The target was a methylated-DNA--protein-cysteine methyltransferase, or possibly one domain of it, from the fungal group leotiomyceta.

Target sequence: MHDPQRVYTHLLCIPAGAVTSYAILARQLSSSPRAVGGALRKNPYAPKVPCHRVIAANGFVGGFMGDWQKAPSGINQSKKLDLLKAEGVDFTPEGKLIEKEHVWFKGPWKR

Its binding site combined a helical surface with neighboring loops, and the binder was an antibody Fv.

Starting heavy and light sequences: VH: QVQLKQSDAELVKPGASVKISCKASGYNLADYYMHWVKQKPEQGLDWIGYILSKFGITKYNEKFKDKVTLTADKSSSTASMHLNSLTSEDSAVYFCKRFNPRRGYWGQGTTLTVSS VL: DILMTQSHKFMSTSVGDRVSITCKASQDISHFLAWYQQKPGRSPKVLIYSASSRATGVPDRFTGSGSGTDFTLTISNVQSEDLTDYFCQQYFSEPLTFGVGTKLELK

Predicted complex (target, then binder):
């Protein structure tokens, strides 16, 4: 339970209806977006530990470098989009976040 | 248009079980979280839990986990809440609600009265 | 569990007045707060989400403000149909929790 535990405890701070970015989360953890993406892909607790709520900083649901067919989370992109839809977070057909007030979660990152 | 129609009021005896249903129309029930809320007079609202049936996800408020079971049936477009071992403390109005932080769709409420 | 406190269970007002209903969270919930109106015998209706955003069809006399722990619902130019119950709810973390409500009454 201790390996990537810090990433997973931070994910638990992100409420339904909001998203954060790999860059924001990596900065909070003093890590890199690539390392964060790796931990999210390996998340055995998805979706209870909500890796699907992490998207690209430019608002695309797809992974780094425009890979819209793969989510860099512990769940595939179709499931990621469906979970976010269920939480009231919507994307265009092109996979771009439809921005609503306060949809970007930037903290608080503690209980 | 989205609509949630709940089952009729229930009058039941202590110790019995009851199922309160919530029929969804205007959308696919399986695609969205369905929340359940308990309201007692003068005591406000308690969140019971939710179900997202597309992924087999349920979550219960710890206060209700031994009391409540949530189910959903896509073919009938109906979410259900089963309450067991009823006591007078379970007498309340129960609401189903489709989750959306910006807009809530609520059922009309089902009054449960537990009386001997 | 995050405790949501509405300090006044009842508030008296008159038609045409401006009234403010408060809600305090026991911890920082950022802007993840909704306000509901509930008329007797009816289901709740969302007025405000994200602390300050009006839901579709809600008159602009309803204004939400605050973030963090302290939140306010302000009703300007109170109408007779506004004399009912108001609840805050946090949706920052589970279990989701509600204030006990504030009933607006005619003075």
């Amino acid at each position: 339970m201790h390996d990537p535990q810090r990433v997973y405890t931070h994910l638990l701070c992100i409420p339904a209806g909001a998203v954060t970015s790999y860059a924001i989360l990596a900065r909070q953890l003093s890590s890199s977006p690539r390392a964060v993406g790796g931990a999210l892909r390996k998340n055995p607790y998805a979706p209870k530990v909500p890796c699907h709520r992490v998207i690209a900083a430019n608002g695309f649901v797809g992974g780094f470098m425009g890979d819209w067919q793969k989510a860099p989370s512990g769940i595939n992109q179709s499931k990621k989009l469906d979970l976010l839809k269920a939480e009231g977070v919507d994307f265009t057909p092109e996979g771009k976040l439809i921005e609503k007030e306060h949809v970007w979660f930037k903290g608080p990152w503690k209980r | 248009q989205v609509q949630l129609k709940q089952s009729d009021a229930e009058l039941v005896k202590p110790g019995a079980s009851v199922k309160i249903s919530c029929k969804a129309s205007g959308y696919n029930l399986a695609d969205y979280y369905m929340h359940w809320v308990k309201q007692k007079p003068e005591q406000g609202l308690d969140w019971i839990g939710y179900i997202l049936s597309k992924f087999g996800i349920t979550k219960y408020n710890e206060k209700f986990k031994d009391k409540v079971t949530l189910t959903a049936d896509k073919s009938s477009s109906t979410a259900s809440m089963h309450l067991n071992s009823l006591t007078s403390e379970d007498s309340a109005v129960y609401f189903c609600k489709r989750f959306n932080p910006r807009r809530g769709y609520w059922g009309q409420g089902t009054t449960l009265t537990v009386s001997s | 569990d995050i405790l949501m406190t509405q300090s006044h269970k009842f508030m008296s007002t008159s038609v045409g007045d401006r009234v403010s209903i408060t809600c305090k969270a026991s911890q920082d919930i950022s802007h993840f707060l909704a306000w509901y109106q509930q008329k007797p015998g009816r289901s709740p209706k969302v007025l405000i989400y994200s602390a300050s955003s009006r839901a579709t069809g809600v008159p602009d006399r309803f204004t939400g403000s605050g973030s963090g722990t302290d939140f306010t619902l302000t009703i300007s130019n109170v109408q007779s149909e506004d004399l009912t119950d108001y609840f805050c709810q946090q949706y920052f973390s589970e279990p989701l929790t509600f204030g006990v409500g504030t009933k607006l009454e005619l003075k």

Numbering here is sequential along each chain and follows no antibody scheme; binder residues are marked heavy or light. The heavy chain mainly faced the target helix spanning K79 to E87, while the light chain faced the target loops around P15 and from E101 to P108. All structures and binding outcomes were computational estimates, and none was measured. Each variant made one swap in the template, meaning the best design up to that point.

Heavy Y33H on the target: a predicted impairment. In the template, this CDR-H1 tyrosine rested against target A86 and E87. Histidine offered a smaller, more polar ring, which may have covered the end of the helix less well. The variant could not be placed reliably on the target, so its contacts were unknown, and the swap was dropped.

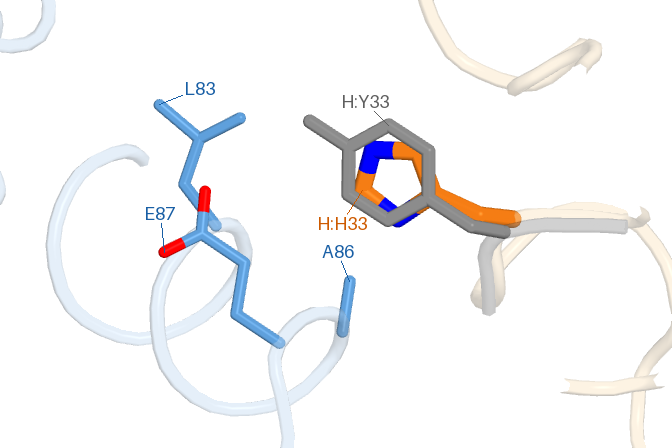
Heavy Y33H overlaid on the template's pose, with the old side chain in gray, the new one in orange, and target L83, A86 and E87 in blue. In every panel, a dashed line is a polar contact in that particular model; the description keeps to bonds found in a majority of the models.

In the light F92W variant, predicted recognition of the target was poorer. The CDR-L3 phenylalanine had lain against target F105 and P108, a nonpolar pair well suited to an aromatic ring. No dependable pose emerged with tryptophan, whose double ring was perhaps too bulky for the space. The template kept phenylalanine.

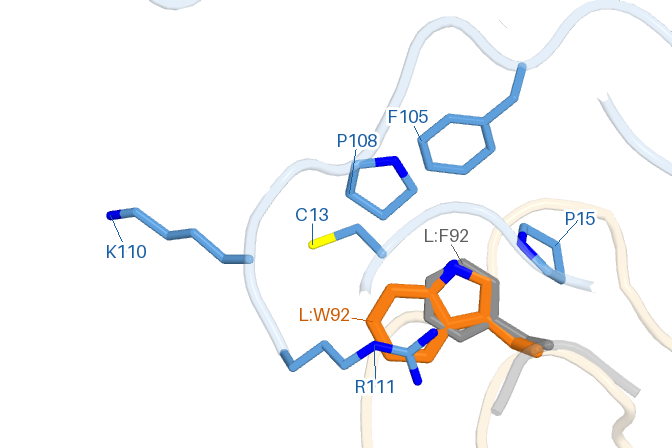
Light F92W among target residues including P15, F105, P108 and R111.

For modelled binding to the target, heavy L52F was harmful. The CDR-H2 leucine had sat against the small side chain of target A86. A broad, rigid ring might have crowded the helix there, although the variant's placement was too uncertain to show a clash. Leucine stayed.

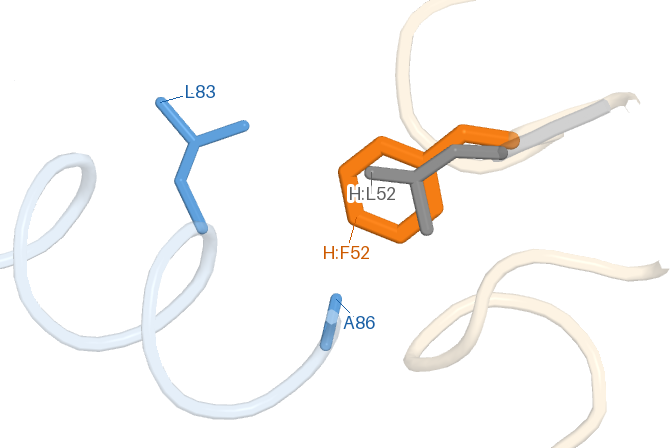
Heavy L52F superimposed on the template's pose beside target L83 and A86.

When it came to light H31K, predicted binding got much better. The CDR-L1 histidine had leaned on target H102 and hydrogen-bonded to its backbone, whereas the lysine held no consistent contact. Elsewhere, heavy Y32 gained a contact with target A86. These changes did not readily explain so large a gain, though a flexible side chain may have let the Fv settle differently. This variant became the template.

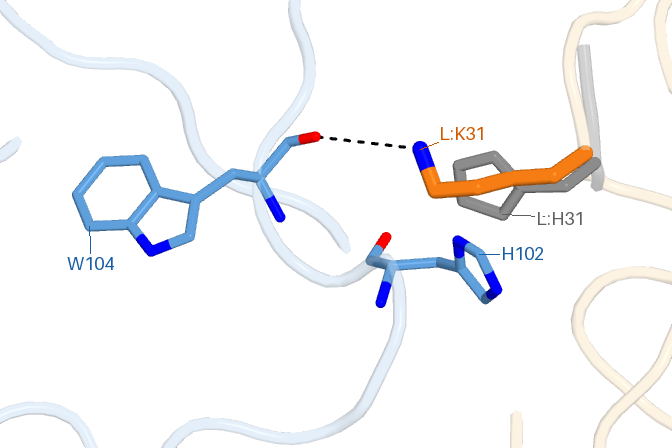
Light H31K with target H102 and W104.

In the model, light F32I appeared to leave the binder far worse at binding the target. This CDR-L1 phenylalanine had spanned target P15, A18 and F105, a hydrophobic patch formed by two separate stretches of chain. The isoleucine variant gave no trustworthy pose and was discarded. Since both side chains were nonpolar, the ring's reach and flat face probably mattered.

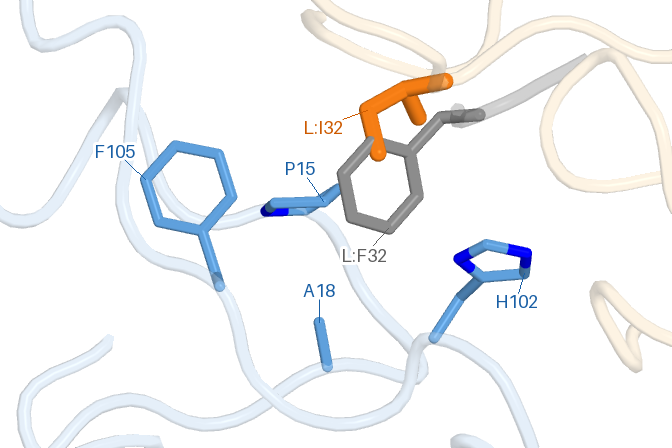
Light F32I with target P15, A18, H102 and F105.

Heavy Y32D on the target: a large predicted impairment. The CDR-H1 tyrosine had covered target K85 and A86. Aspartate might seem a natural partner for a lysine, but it gave up the ring's packing surface and brought a charge that would be costly to shield from water. That explanation remained an inference, as the variant could not be positioned with confidence. Tyrosine was retained.

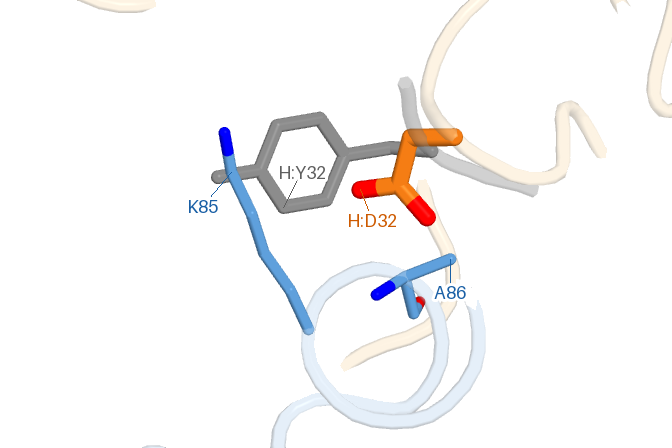
Heavy Y32D laid over the template's pose near target K85 and A86.

In the light Y91R variant, computed recognition of the target was better. The CDR-L3 tyrosine had only grazed target P15 and A16, and the arginine grazed P15 alone, forming no salt bridge with the target. Meanwhile, heavy P101 gained a contact with target G88, so the benefit may have come indirectly, through a shift in the neighboring CDR-H3 loop. The swap joined light H31K in the template.

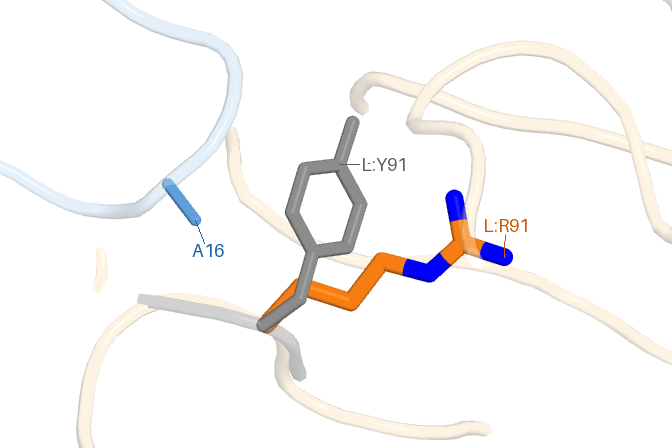
Light Y91R beside target A16.

For predicted binding, heavy R102A was harmful. In the current template, this CDR-H3 arginine hydrogen-bonded to the backbone of target G88, formed a salt bridge with target D90 and lay along target K100. Alanine kept none of these. Heavy Y32 also lost target A86, and heavy F99 lost target A16, suggesting that the arginine helped seat other parts of the interface. The swap was rejected.

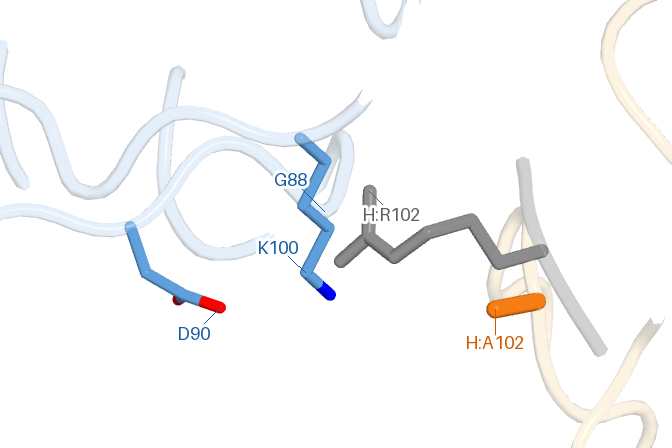
Heavy R102A with target G88, D90 and K100.

With heavy I57L, expected binding stayed about where it was. Isoleucine and leucine both met target P47 from this CDR-H2 position, as suited two hydrophobic side chains of equal size. Heavy Y33 gained a hydrogen bond to target E87, but that brought no clear overall advantage, and the template was unchanged.

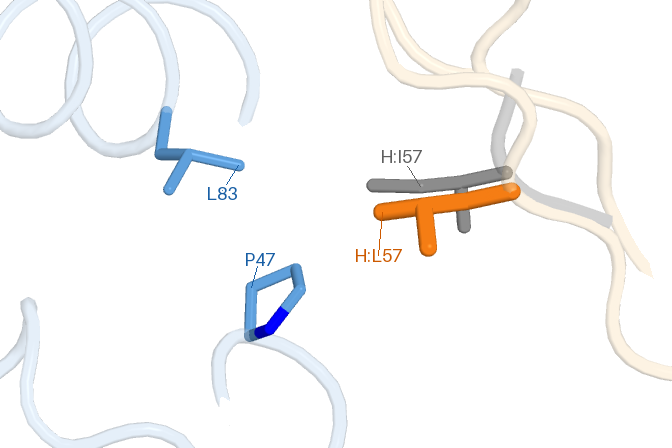
Heavy I57L near target P47 and L83.

In the model, heavy R102Y appeared to leave the binder much worse at binding the target. Tyrosine preserved the contact with target K100 but lost the hydrogen bond to target G88 and the salt bridge to target D90. Together with the alanine result, this suggested that bulk could not replace arginine's charged, hydrogen-bonding tip. Arginine remained in place.

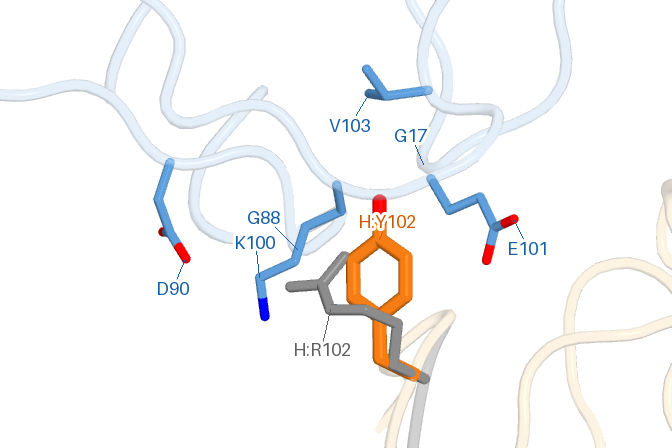
Heavy R102Y among target residues including G88, D90, K100 and E101.

Heavy F55N on the target: a severe computed impairment. The CDR-H2 phenylalanine had stretched across target K79, D82 and L83, on one face of the helix. Even charged residues offer carbon atoms for a ring to rest on, and the small, polar asparagine probably could not cover that surface. No reliable pose was found, and the swap was dropped.

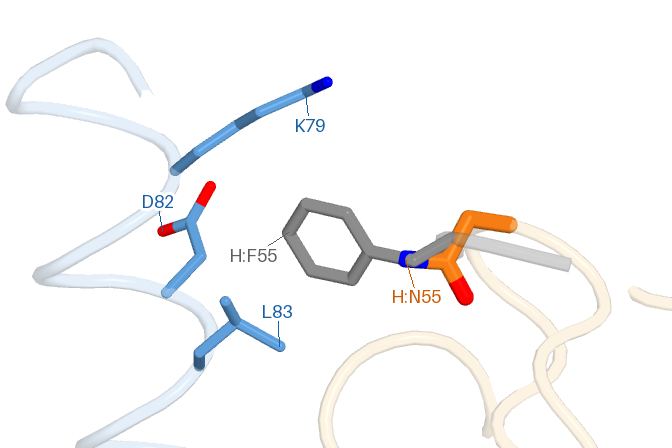
Heavy F55N overlaid on the template's pose with target K79, D82 and L83.

In the heavy D31I variant, predicted recognition of the target was far poorer. This CDR-H1 aspartate had formed a salt bridge with target K85 in the starting design, but in the current template it merely brushed target A86, as did the isoleucine. The contacts therefore did not explain the loss. Longer-range attraction or an effect on loop shape was possible, and aspartate was kept.

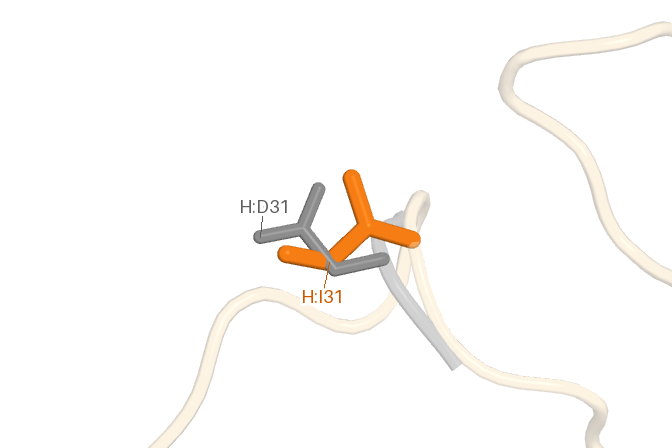
Heavy D31I, with no target residue near enough to be drawn.

For modelled binding to the target, light F92Y was essentially inconsequential. Tyrosine maintained the phenylalanine's contacts with target F105 and P108 and added a hydrogen bond to the P108 backbone. That bond may only have repaid the cost of taking the hydroxyl out of water. The swap was not carried forward.

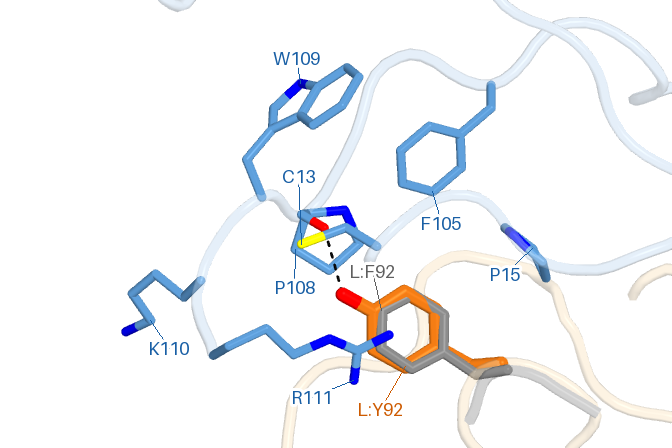
Light F92Y among target residues including F105, P108, W109 and R111.

When it came to heavy F99D, predicted binding got much worse. The CDR-H3 phenylalanine had pressed against target A16 and E87. Aspartate removed the ring and would have put a negative charge near that glutamate, so lost packing and repulsion were both plausible causes. The variant's pose was too uncertain to tell them apart, and the template stood.

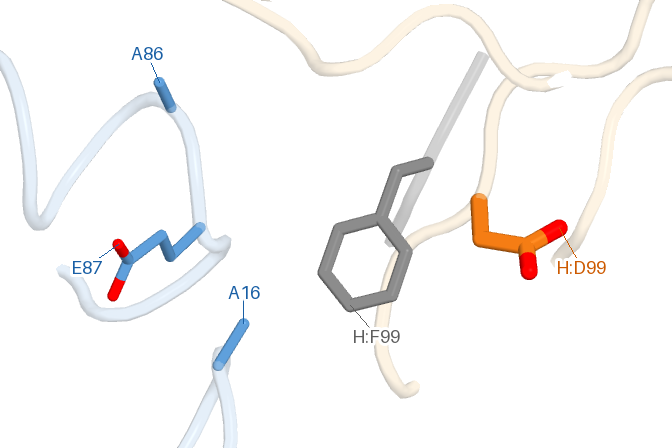
Heavy F99D superimposed on the template's pose near target A16, A86 and E87.

In the model, heavy P101M appeared to leave the binder worse at binding the target. The CDR-H3 proline had touched target G88, while methionine reached target G17 and V103 instead. Heavy R102 gained a salt bridge with target E99, and light S50 gained a hydrogen bond to the backbone of target H102. However, heavy R102 lost its bond to the target G88 backbone, heavy Y32 lost target A86, and heavy F99 lost target A16. The rigid proline may have supported an arrangement worth more than the new contacts, and it was retained.

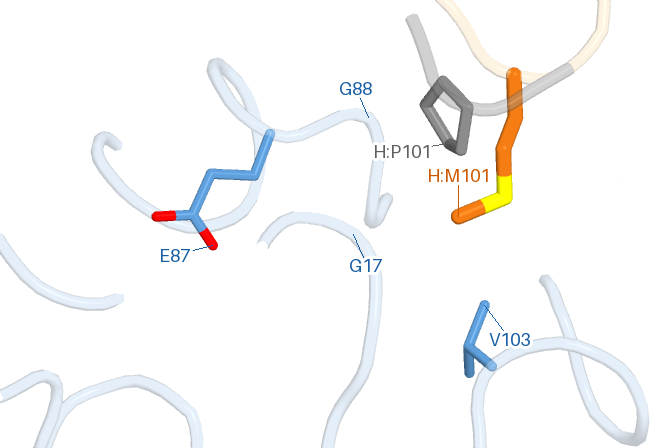
Heavy P101M with target G17, E87, G88 and V103.

Heavy Y33E on the target: a large predicted impairment. The tyrosine's ring had lain against target A86 and E87, and the glutamate variant yielded no credible pose. As with histidine, reduced packing was a likely cause, here perhaps compounded by placing an acid beside target E87. Tyrosine stayed.

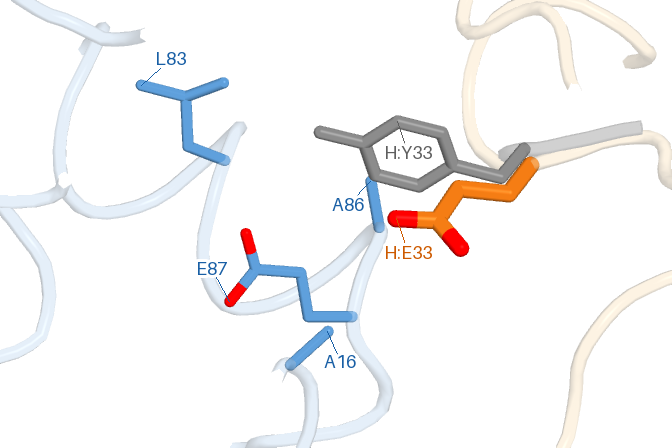
Heavy Y33E laid over the template's pose with target A16, L83, A86 and E87.

In the light F92Q variant, predicted recognition of the target was about intact. Glutamine gave up the contact with target F105, kept target P108 and hydrogen-bonded to the backbone of target C13. The polar contact apparently offset the lost packing, so a ring seemed dispensable here. With no clear gain, the template was left alone.

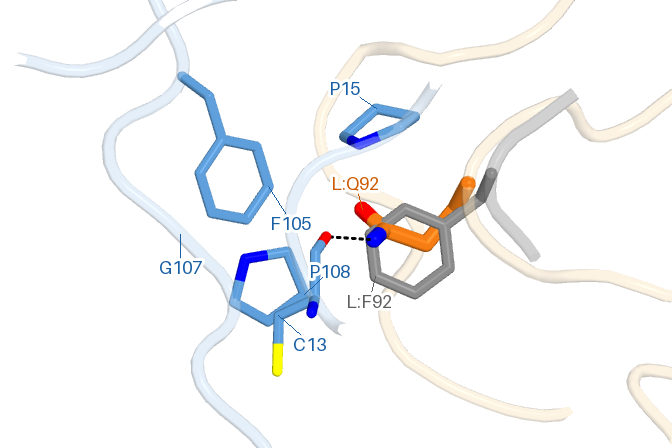
Light F92Q with target C13, P15, F105, G107 and P108.

For computed binding to the target, heavy I57T was very harmful. Isoleucine had rested on target P47, whereas the threonine variant could not be placed reliably. Threonine shared isoleucine's branching near the backbone but was shorter and more polar. Because leucine had been tolerated, nonpolar reach seemed the important property, and the swap was discarded.

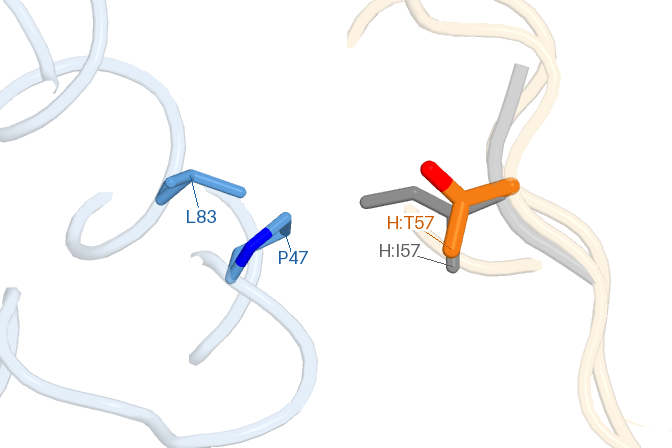
Heavy I57T overlaid on the template's pose beside target P47 and L83.

The best design overall carried light H31K/Y91R and was predicted to bind far better than the starting antibody.

Final sequences: VH: QVQLKQSDAELVKPGASVKISCKASGYNLADYYMHWVKQKPEQGLDWIGYILSKFGITKYNEKFKDKVTLTADKSSSTASMHLNSLTSEDSAVYFCKRFNPRRGYWGQGTTLTVSS VL: DILMTQSHKFMSTSVGDRVSITCKASQDISKFLAWYQQKPGRSPKVLIYSASSRATGVPDRFTGSGSGTDFTLTISNVQSEDLTDYFCQQRFSEPLTFGVGTKLELK

Its interface was modelled with confidence. In that final model, light K31 did rest against target H102, although this contact had not been consistent when the swap first appeared. Light S50 also touched target H102, and light S93 hydrogen-bonded to target R111.

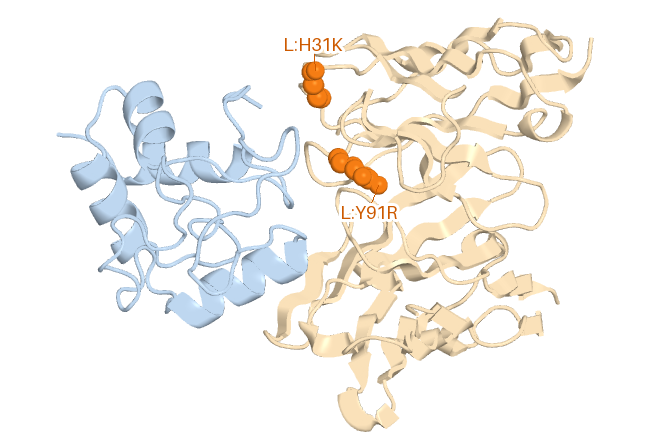
The whole final complex, with the target in pale blue, the binder in pale orange and the side chains of light H31K/Y91R as orange spheres.

Taken together, the predictions favored broad aromatic coverage of this target: heavy Y32, Y33, F55 and F99 along the target helix from K79 to E87, and light F32 over target P15, A18 and F105. They favored aliphatic side chains nearby, with leucine at heavy 52 against target A86 and isoleucine or leucine at heavy 57 against target P47. Around target G88 and D90, they preferred a proline at heavy 101 followed by a positively charged, hydrogen-bonding arginine at heavy 102. The salt bridge from heavy K54 to target D82 and the hydrogen bond from light S53 to target E101 appeared in both the starting and final models, but no swap tested them.

The predicted gains came from lysine at light 31 and arginine at light 91, both long, basic side chains that made little direct contact and may have acted indirectly. Light 92 accepted phenylalanine, tyrosine or glutamine. The predictions argued against enlarging light 92 to tryptophan or heavy 52 to phenylalanine, making heavy 57 small and polar, and replacing heavy D31 with a hydrophobic isoleucine. They consistently disfavored trading the rings on the target helix for smaller polar or acidic side chains.